The zinc-ribbon domain-containing OB-fold protein from Candidatus Bathyarchaeota archaeon poses a mixed chemical problem. Its surface here offers greasy and aromatic side chains, which are best covered by nonpolar groups, but lysines and acidic residues sit among them and call for polar or charged partners. A binder has to satisfy both without spoiling either. The structures and outcomes below were all computed from modelled interfaces; none was measured by experiment.

Target sequence: MNNISVEQFYSFCAQGKLMGVKCEECKALYSVPKPFCLKCNSKNLSWVQLKGVGKLASYTIVYVPHPSFQNEAPYILGVVELEEGVKLLSRIKNVKLEELKIGMPLKIDFEKTEGNAWPNWVRYYFKPNLTENNIL

Starting binder sequence: QLEYLESLFPPKLRPKLKKFIKKLLKKNPDKYKSEEELYELLLNPESVEPDKKGGFIFSFAVYDEETDNYLIYQMYSDGTIVSIN

In silico complex, binder last:
Amino acid sequence: MNNISVEQFYSFCAQGKLMGVKCEECKALYSVPKPFCLKCNSKNLSWVQLKGVGKLASYTIVYVPHPSFQNEAPYILGVVELEEGVKLLSRIKNVKLEELKIGMPLKIDFEKTEGNAWPNWVRYYFKPNLTENNIL
Amino acid sequence: QLEYLESLFPPKLRPKLKKFIKKLLKKNPDKYKSEEELYELLLNPESVEPDKKGGFIFSFAVYDEETDNYLIYQMYSDGTIVSIN
Repeated sequence: MNNISVEQFYSFCAQGKLMGVKCEECKALYSVPKPFCLKCNSKNLSWVQLKGVGKLASYTIVYVPHPSFQNEAPYILGVVELEEGVKLLSRIKNVKLEELKIGMPLKIDFEKTEGNAWPNWVRYYFKPNLTENNIL
Repeated sequence: QLEYLESLFPPKLRPKLKKFIKKLLKKNPDKYKSEEELYELLLNPESVEPDKKGGFIFSFAVYDEETDNYLIYQMYSDGTIVSIN
């Protein structure tokens, strides 16, 4: 069993997988690594693959970011409600601002980053899930 | 509680976590009152990602009933907090 760590989370992203954490005692689910279950304090946590599919719950446009990301502005940050019922904060890409709509279906994707990130950093982002957009 | 949070990161980043919490308190005395408060907050971010300098970024989204929207902020390992609204 892999250790629950942020480094391992991004190692899974490099494999194209969004991995969440499940408490084996109370079944609480988390989208971000935890050292123990925040609901019941159990350390019996395991990795579980999340589908990487959800809906846009909220967003904002970042025009003036931290200097480390100045060359990437403007960008969209969104709160994504995953199908599994947990939230994940993510950049939203491949969409025009005027097309953003609360509740729109989203799908995860991954991109390599430049630089010397401490895990072989592969950034996740969400984009419109076009097959679900066509269903409505 | 620090050792639990540290377990999420490689050993060479763990001293940076201790310094980070102290910098957050020092730079933001009106917002945070104790290391215990920050430990509890840092256990439950909406995301954690590496920054470009080998540190980390903790991001939070807090629902604001007045705007019916989320207030988003990020804490960088240099002690900077950026509100994004």

In the starting design, the binder's Y4 and L8, on helix 1, covered the target's P33–F36 stretch, joined by L43 at the end of helix 3. The binder's F9, L13 and P50 gathered around the target's W118, and its strands ran past the target's K87 and L89 toward H66 and F69. This was the first reference.

Where S7L/L43W was made, this binder's predicted affinity slipped. S7, on helix 1, had only grazed the target, and L7 did no more. L43 had nestled against the target's P35 and F36, with its backbone hydrogen-bonded to K34; W43 kept only F36. The bulkier tryptophan probably fit this spot less well, though the two edits were not separated. The reference stayed as it was.

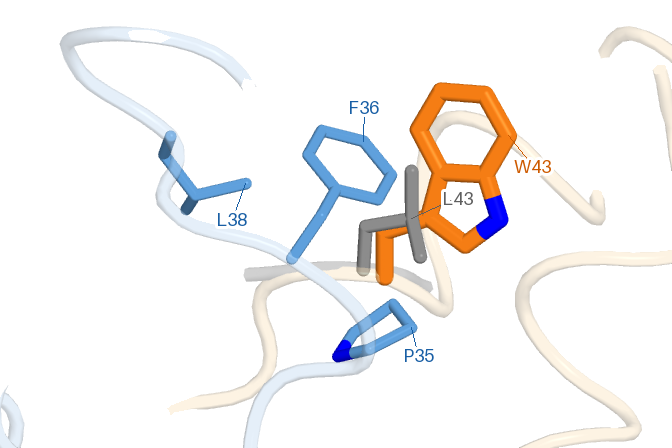
Close-up of L43W, with the old side chain in gray, the new one in orange and the target's P35, F36 and L38 in blue. Each close-up shows one of several predicted models, with close polar atoms joined by dashes; only those that persist from model to model count as bonds in the text.

Put simply, L5E/I57Q made this binder stick to the target far less tightly, by prediction. L5, on helix 1, had only a faint contact with the target's P35, and E5 had none. On strand 2, Q57 still touched the target's F69, as I57 had, but a polar amide is probably a poorer partner for that ring. Y4, F9 and L13 also lost contacts, for reasons the contacts don't explain. The reference was unchanged.

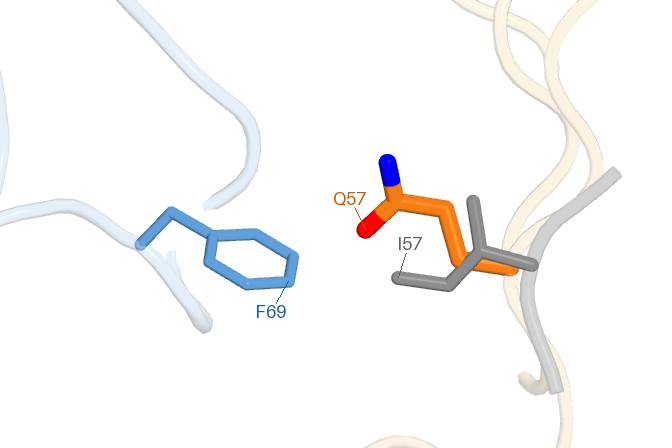
Close-up of I57Q beside the target's F69.

The binder with L8K/S59F was a much weaker predicted hit than the reference. L8 had sat on helix 1 against the target's P33, K34 and P35, its backbone bonded to V6. K8 touched only F36, the binder shifted, and Y4 lost its contacts. On strand 2, F59 gained the target's L89, which S59 had only brushed. A likely reason for the loss is that K8 brought a positive charge to a greasy patch that already holds K34. The reference stood.

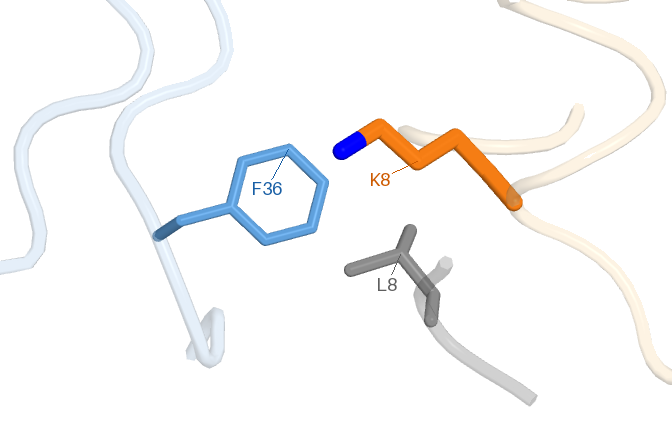
Close-up of L8K near the target's F36, with the old binder laid onto the new pose.

The mutant F9Y/I72K/T80L was classed, by prediction, as strongly affinity-reducing. F9, in the loop after helix 1, had covered the target's V6 and W118; I72, on strand 3, had met L89; and T80, on strand 4, had touched H66. The model gave no trustworthy placement for the variant, so its new contacts can't be read. A charged lysine facing L89 is a plausible contributor, but nothing here isolates it. The reference was kept.

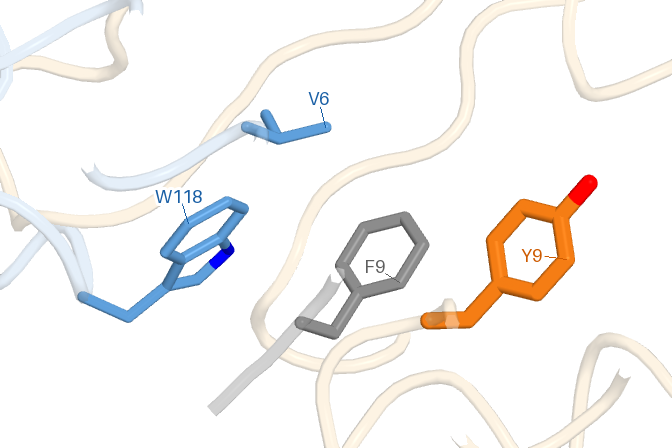
Close-up of F9Y near the target's V6 and W118, with the variant laid onto the earlier design's pose.

Computationally, the binder carrying E46F/K52S bound unfavorably compared with the reference. E46, on strand 1, had shared a backbone pairing with the target's L89; F46 turned instead to V6, V32 and P33. In the nearby loop, K52 had formed a salt bridge with the target's E72 and touched F69, while S52 hydrogen-bonded to S68. Losing the charge pair with E72 probably hurt, but the whole binder also shifted. The reference did not change.

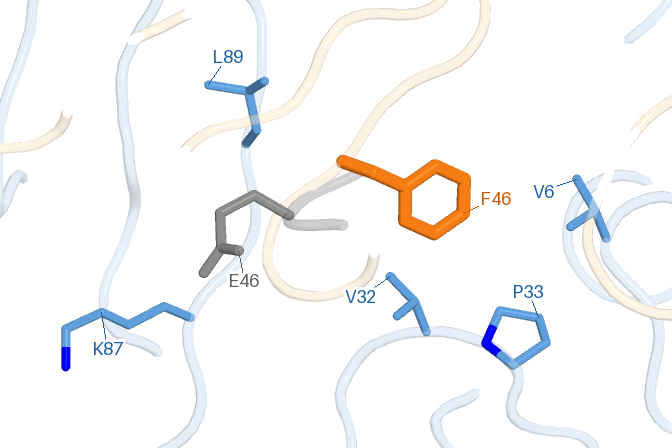
Close-up of E46F with the target's V6, V32, P33, K87 and L89.

The predicted verdict on E46D/V48I was improved binding. On strand 1, D46 kept the backbone pairing with the target's L89 that E46 had made, and added a salt bridge to K87. Two positions along, I48 kept V48's contact with V6 and its backbone bond to Y10, and also reached V32. Both gains suit their surroundings, an acid beside a lysine and a larger greasy group beside a valine, but their shares can't be told apart. This design became the reference, so D46 and I48 were carried forward.

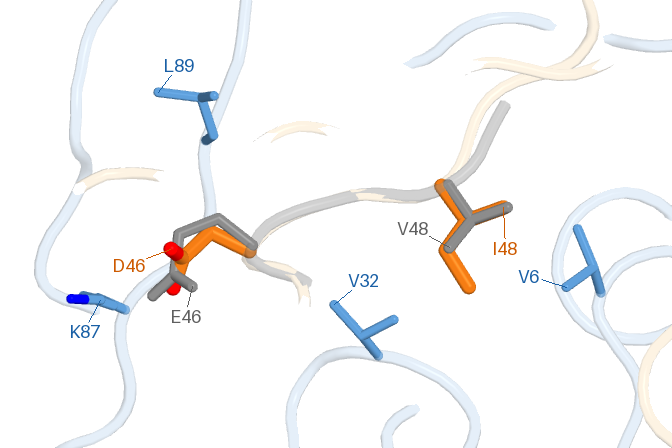
Close-up of E46D and V48I with the target's V6, V32, K87 and L89.

Where L8R/P50F/Y70S was made, this binder's predicted affinity fell sharply. In the reference, L8 covered the target's I4, P33, K34 and P35; P50, on strand 1, lay against Y10, W118 and W121; and Y70, on strand 3, met S58 and V79. No reliable pose emerged for the variant. As with lysine at position 8, arginine would put a positive charge next to K34, a probable but unisolated cause. The reference remained.

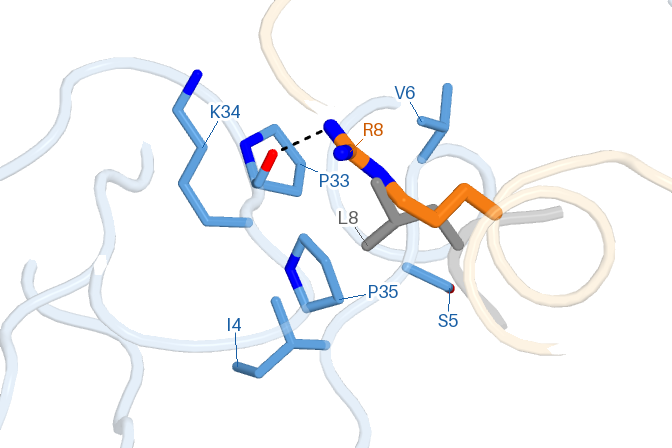
Close-up of L8R with the target's I4, S5, V6, P33, K34 and P35.

Put simply, Y4M/K12F/I72L was predicted to make this binder stick to the target just as before. On helix 1, M4 held the same three target residues as Y4: P35, F36 and K43. On helix 2, F12 gained W118, where K12 had touched nothing, and on strand 3, L72 added L77 to I72's contact with L89. Why these extra contacts brought no predicted gain is not clear from the model. The edits were not carried forward.

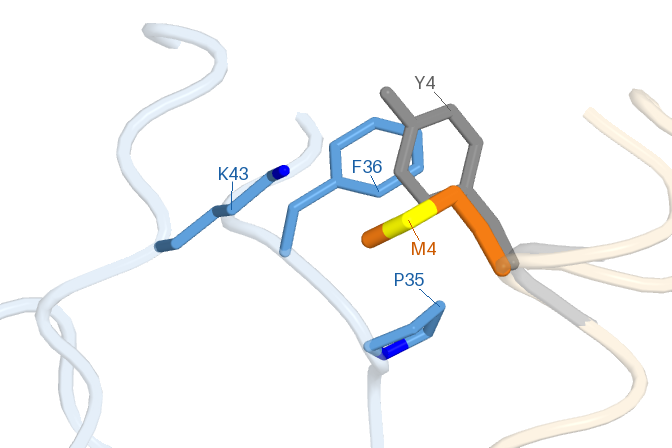
Close-up of Y4M with the target's P35, F36 and K43.

The binder with D46Y/Y76S was a much weaker predicted hit than the reference. On strand 1, Y46 kept a contact with the target's L89 but lost D46's salt bridge to K87 and its backbone pairing. On strand 3, Y76 had lain against H66 and F69; S76 kept only a hydrogen bond to H66. The binder shifted as well. Tyrosine cannot replace aspartate's negative charge, which probably explains part of the loss. The reference stayed in place.

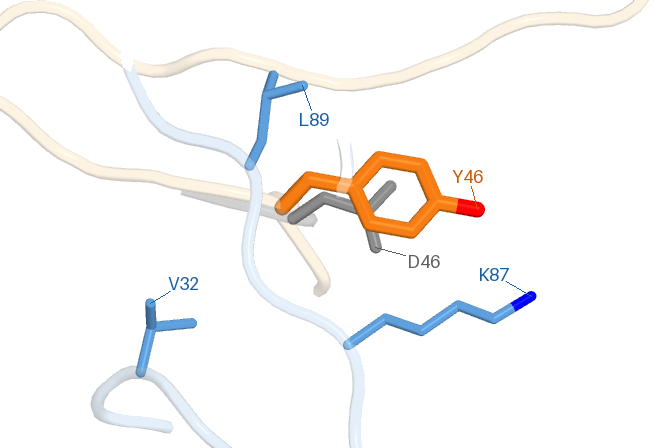
Close-up of D46Y with the target's V32, K87 and L89.

The mutant P10F/I84Y was classed, by prediction, as affinity-neutral. P10, in the loop after helix 1, had touched the target's W118; F10 met E7 instead, with a backbone hydrogen bond. In the loop near the binder's end, Y84 kept I84's contacts with T60 and V62 and added L77. The tyrosine's wider reach may have been offset by the loss at W118, though the pair doesn't settle it. Neither edit was kept.

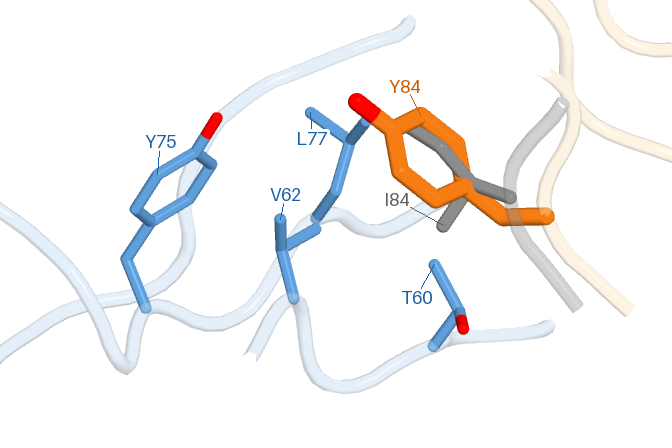
Close-up of I84Y with the target's T60, V62, Y75 and L77.

Computationally, the binder carrying F9L/A61L bound unfavorably compared with the reference. F9 had covered the target's V6 and W118, but L9 reached neither steadily. On strand 2, A61 had only skimmed V79, K87 and L89, while L61 pressed on V79. D46 lost both its salt bridge to K87 and its backbone pairing with L89. The smaller, non-aromatic side chain at position 9 probably left W118 poorly covered. The reference held.

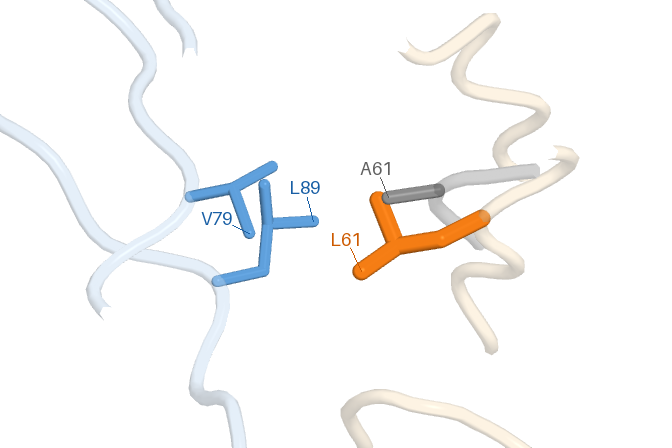
Close-up of A61L with the target's V79 and L89.

The predicted verdict on N44F/A61R was strongly reduced binding. N44, in the loop after helix 3, had hydrogen-bonded to the target's K34 and touched L38, while A61 sat lightly near V79, K87 and L89. No dependable pose was found. An arginine at position 61 would bring positive charge close to K87, a likely problem, but the effect of F44 can't be separated from it. The reference was retained.

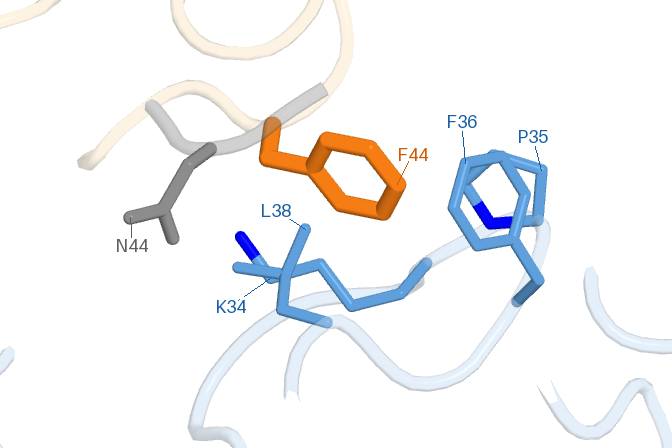
Close-up of N44F with the target's K34, P35, F36 and L38.

Where Y4F/L8F/S47L was made, this binder's predicted affinity dropped steeply. F4 and F8, on helix 1, kept essentially all the target contacts of Y4 and L8, and F8 added V6. On strand 1, L47 pressed on L89 and Y124, which S47 had only brushed. Elsewhere, K52 lost its salt bridge to the target's E72, and L43 lost its backbone bond to K34. Those losses may account for part of the drop; the contacts at the edited positions do not. The reference was unaltered.

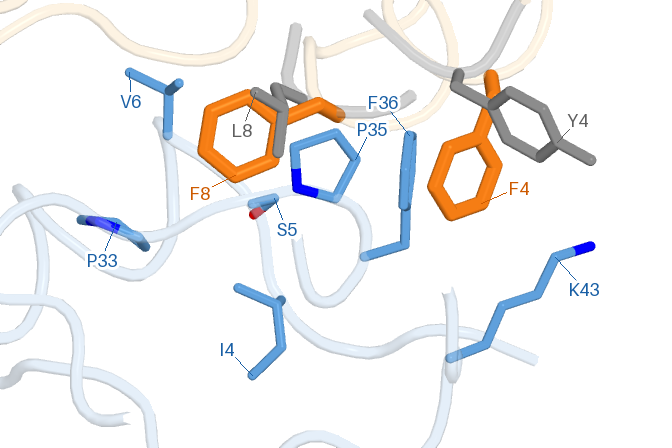
Close-up of L8F and Y4F with the target's I4, S5, V6, P33, P35, F36 and K43.

Put simply, S7N/Y76F was predicted to make this binder stick to the target about as well as before. N7 stayed at the edge of the interface, as S7 had. On strand 3, F76 kept Y76's contacts with the target's H66 and F69, so the aromatic ring probably matters more here than the hydroxyl. K52 lost its touch on F69. The reference was not replaced.

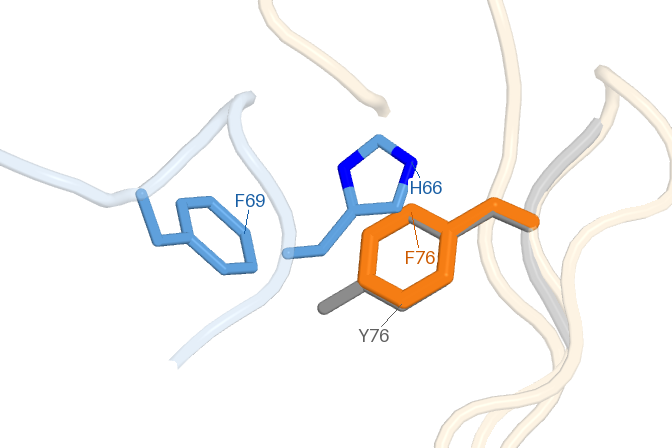
Close-up of Y76F with the target's H66 and F69.

The binder with L8K/E49Y was a much weaker predicted hit than the reference. K8 again gave up L8's contacts for F36 alone, and Y4 lost its hold on the target's P35, F36 and K43. On strand 1, E49 had lain near Y10; Y49 instead touched F69 and hydrogen-bonded to R123. Those new contacts did not make up for the loss, which again fits a poorly placed positive charge at position 8. The reference carried on.

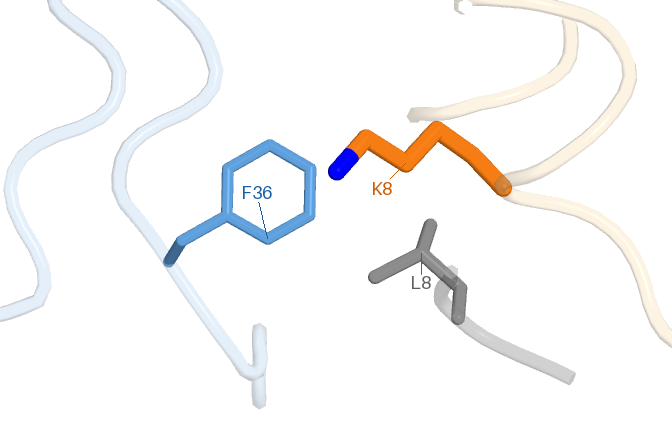
Close-up of L8K near the target's F36, with the old binder laid onto the new pose.

The mutant Y4K/F60W was classed, by prediction, as affinity-reducing. K4 kept the target's F36 and hydrogen-bonded to N41, but lost Y4's contacts with P35 and K43. Position 60, on strand 2, had little contact before and none after. L8 also lost its contacts with I4 and P33 and its backbone pairing with V6. A lysine near the target's K43 was probably unwelcome. The reference stayed the same.

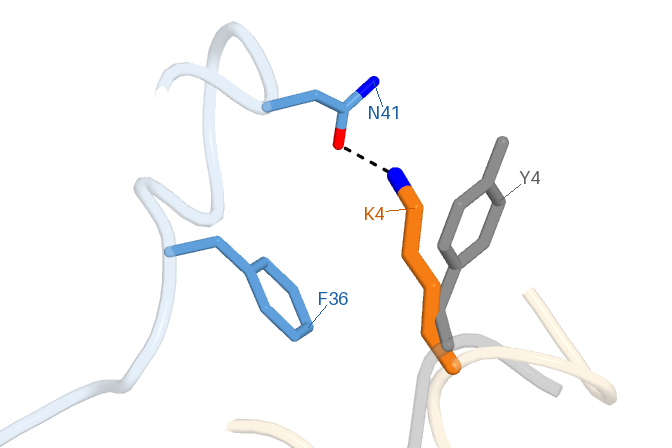
Close-up of Y4K with the target's F36 and N41, with the old binder laid onto the new pose.

Computationally, the binder carrying S7N/N44Q/Y76F bound comparably to the reference. It was the earlier S7N/Y76F pair with N44Q added, so the comparison isolates that edit: Q44 only lightly touched the target's K34 and L38, without N44's hydrogen bond, yet the predicted outcome barely moved. That bond probably contributes little. None of the three edits was carried forward.

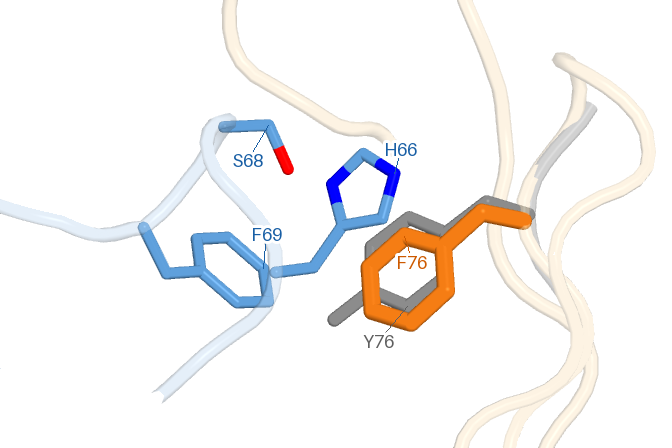
Close-up of Y76F with the target's H66, S68 and F69.

The predicted verdict on S47A/Y76F/I84Y was improved binding. On strand 1, A47 settled against the target's L89, which S47 had only brushed. F76 kept H66 and F69, and Y84 again added L77 to T60 and V62. Trading serine's hydroxyl for a methyl probably suits the greasy L89, but no variant tested S47A alone, so the credit stays shared. This design became the reference, with all three edits added to D46 and I48.

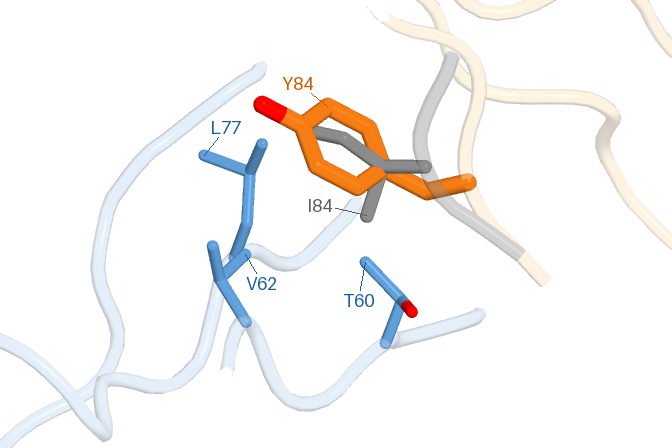
Close-up of I84Y with the target's T60, V62 and L77.

That last design was the overall best, and it was predicted to bind better than the starting one. It differs by five edits: E46D, S47A, V48I, Y76F and I84Y.

Final binder sequence: QLEYLESLFPPKLRPKLKKFIKKLLKKNPDKYKSEEELYELLLNPDAIEPDKKGGFIFSFAVYDEETDNYLIYQMFSDGTIVSYN

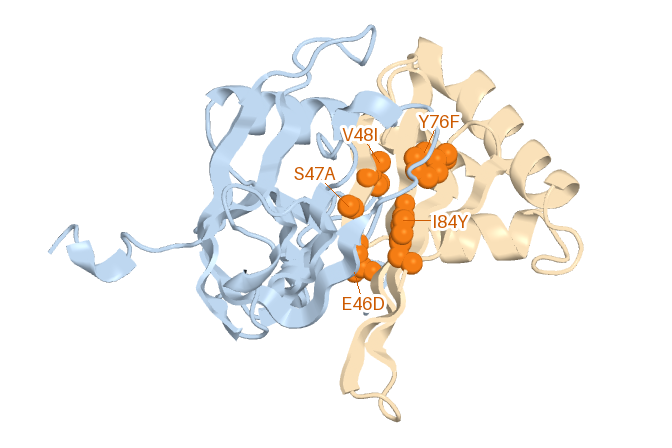
The whole final complex, with the target in pale blue, the binder in pale orange and the side chains that differ from the start as orange spheres.

What this target wants, as far as the predictions go, is greasy cover with a few well-placed charges. At binder position 8, they favor leucine against the target's I4 and P33–P35; lysine and arginine there always came with large losses, though always alongside other edits. Position 4 tolerated methionine, in company, but the variant with lysine fared worse. Phenylalanine at position 9 suits V6 and W118, and leucine at position 43 suits P35 and F36.

On strand 1, the predictions favor a short acid at position 46, beside K87, and nonpolar side chains at 47 and 48 facing L89, V6 and V32. Size still matters: the variant with leucine at 47 did badly, though it carried two other edits. Lysine at 52 is worth keeping for its pairing with E72. An aromatic ring at 76 serves H66 and F69, and tyrosine at 84 reaches T60, V62 and L77, though it was neutral in one combination and part of a gain in another.

The things to avoid are positive charge near K34, K43 or K87, loss of the acid at 46, and bulk at position 61, where both larger side chains appeared in weaker designs. New contacts alone are no guarantee: several variants gained them and were still predicted to bind no better, or worse.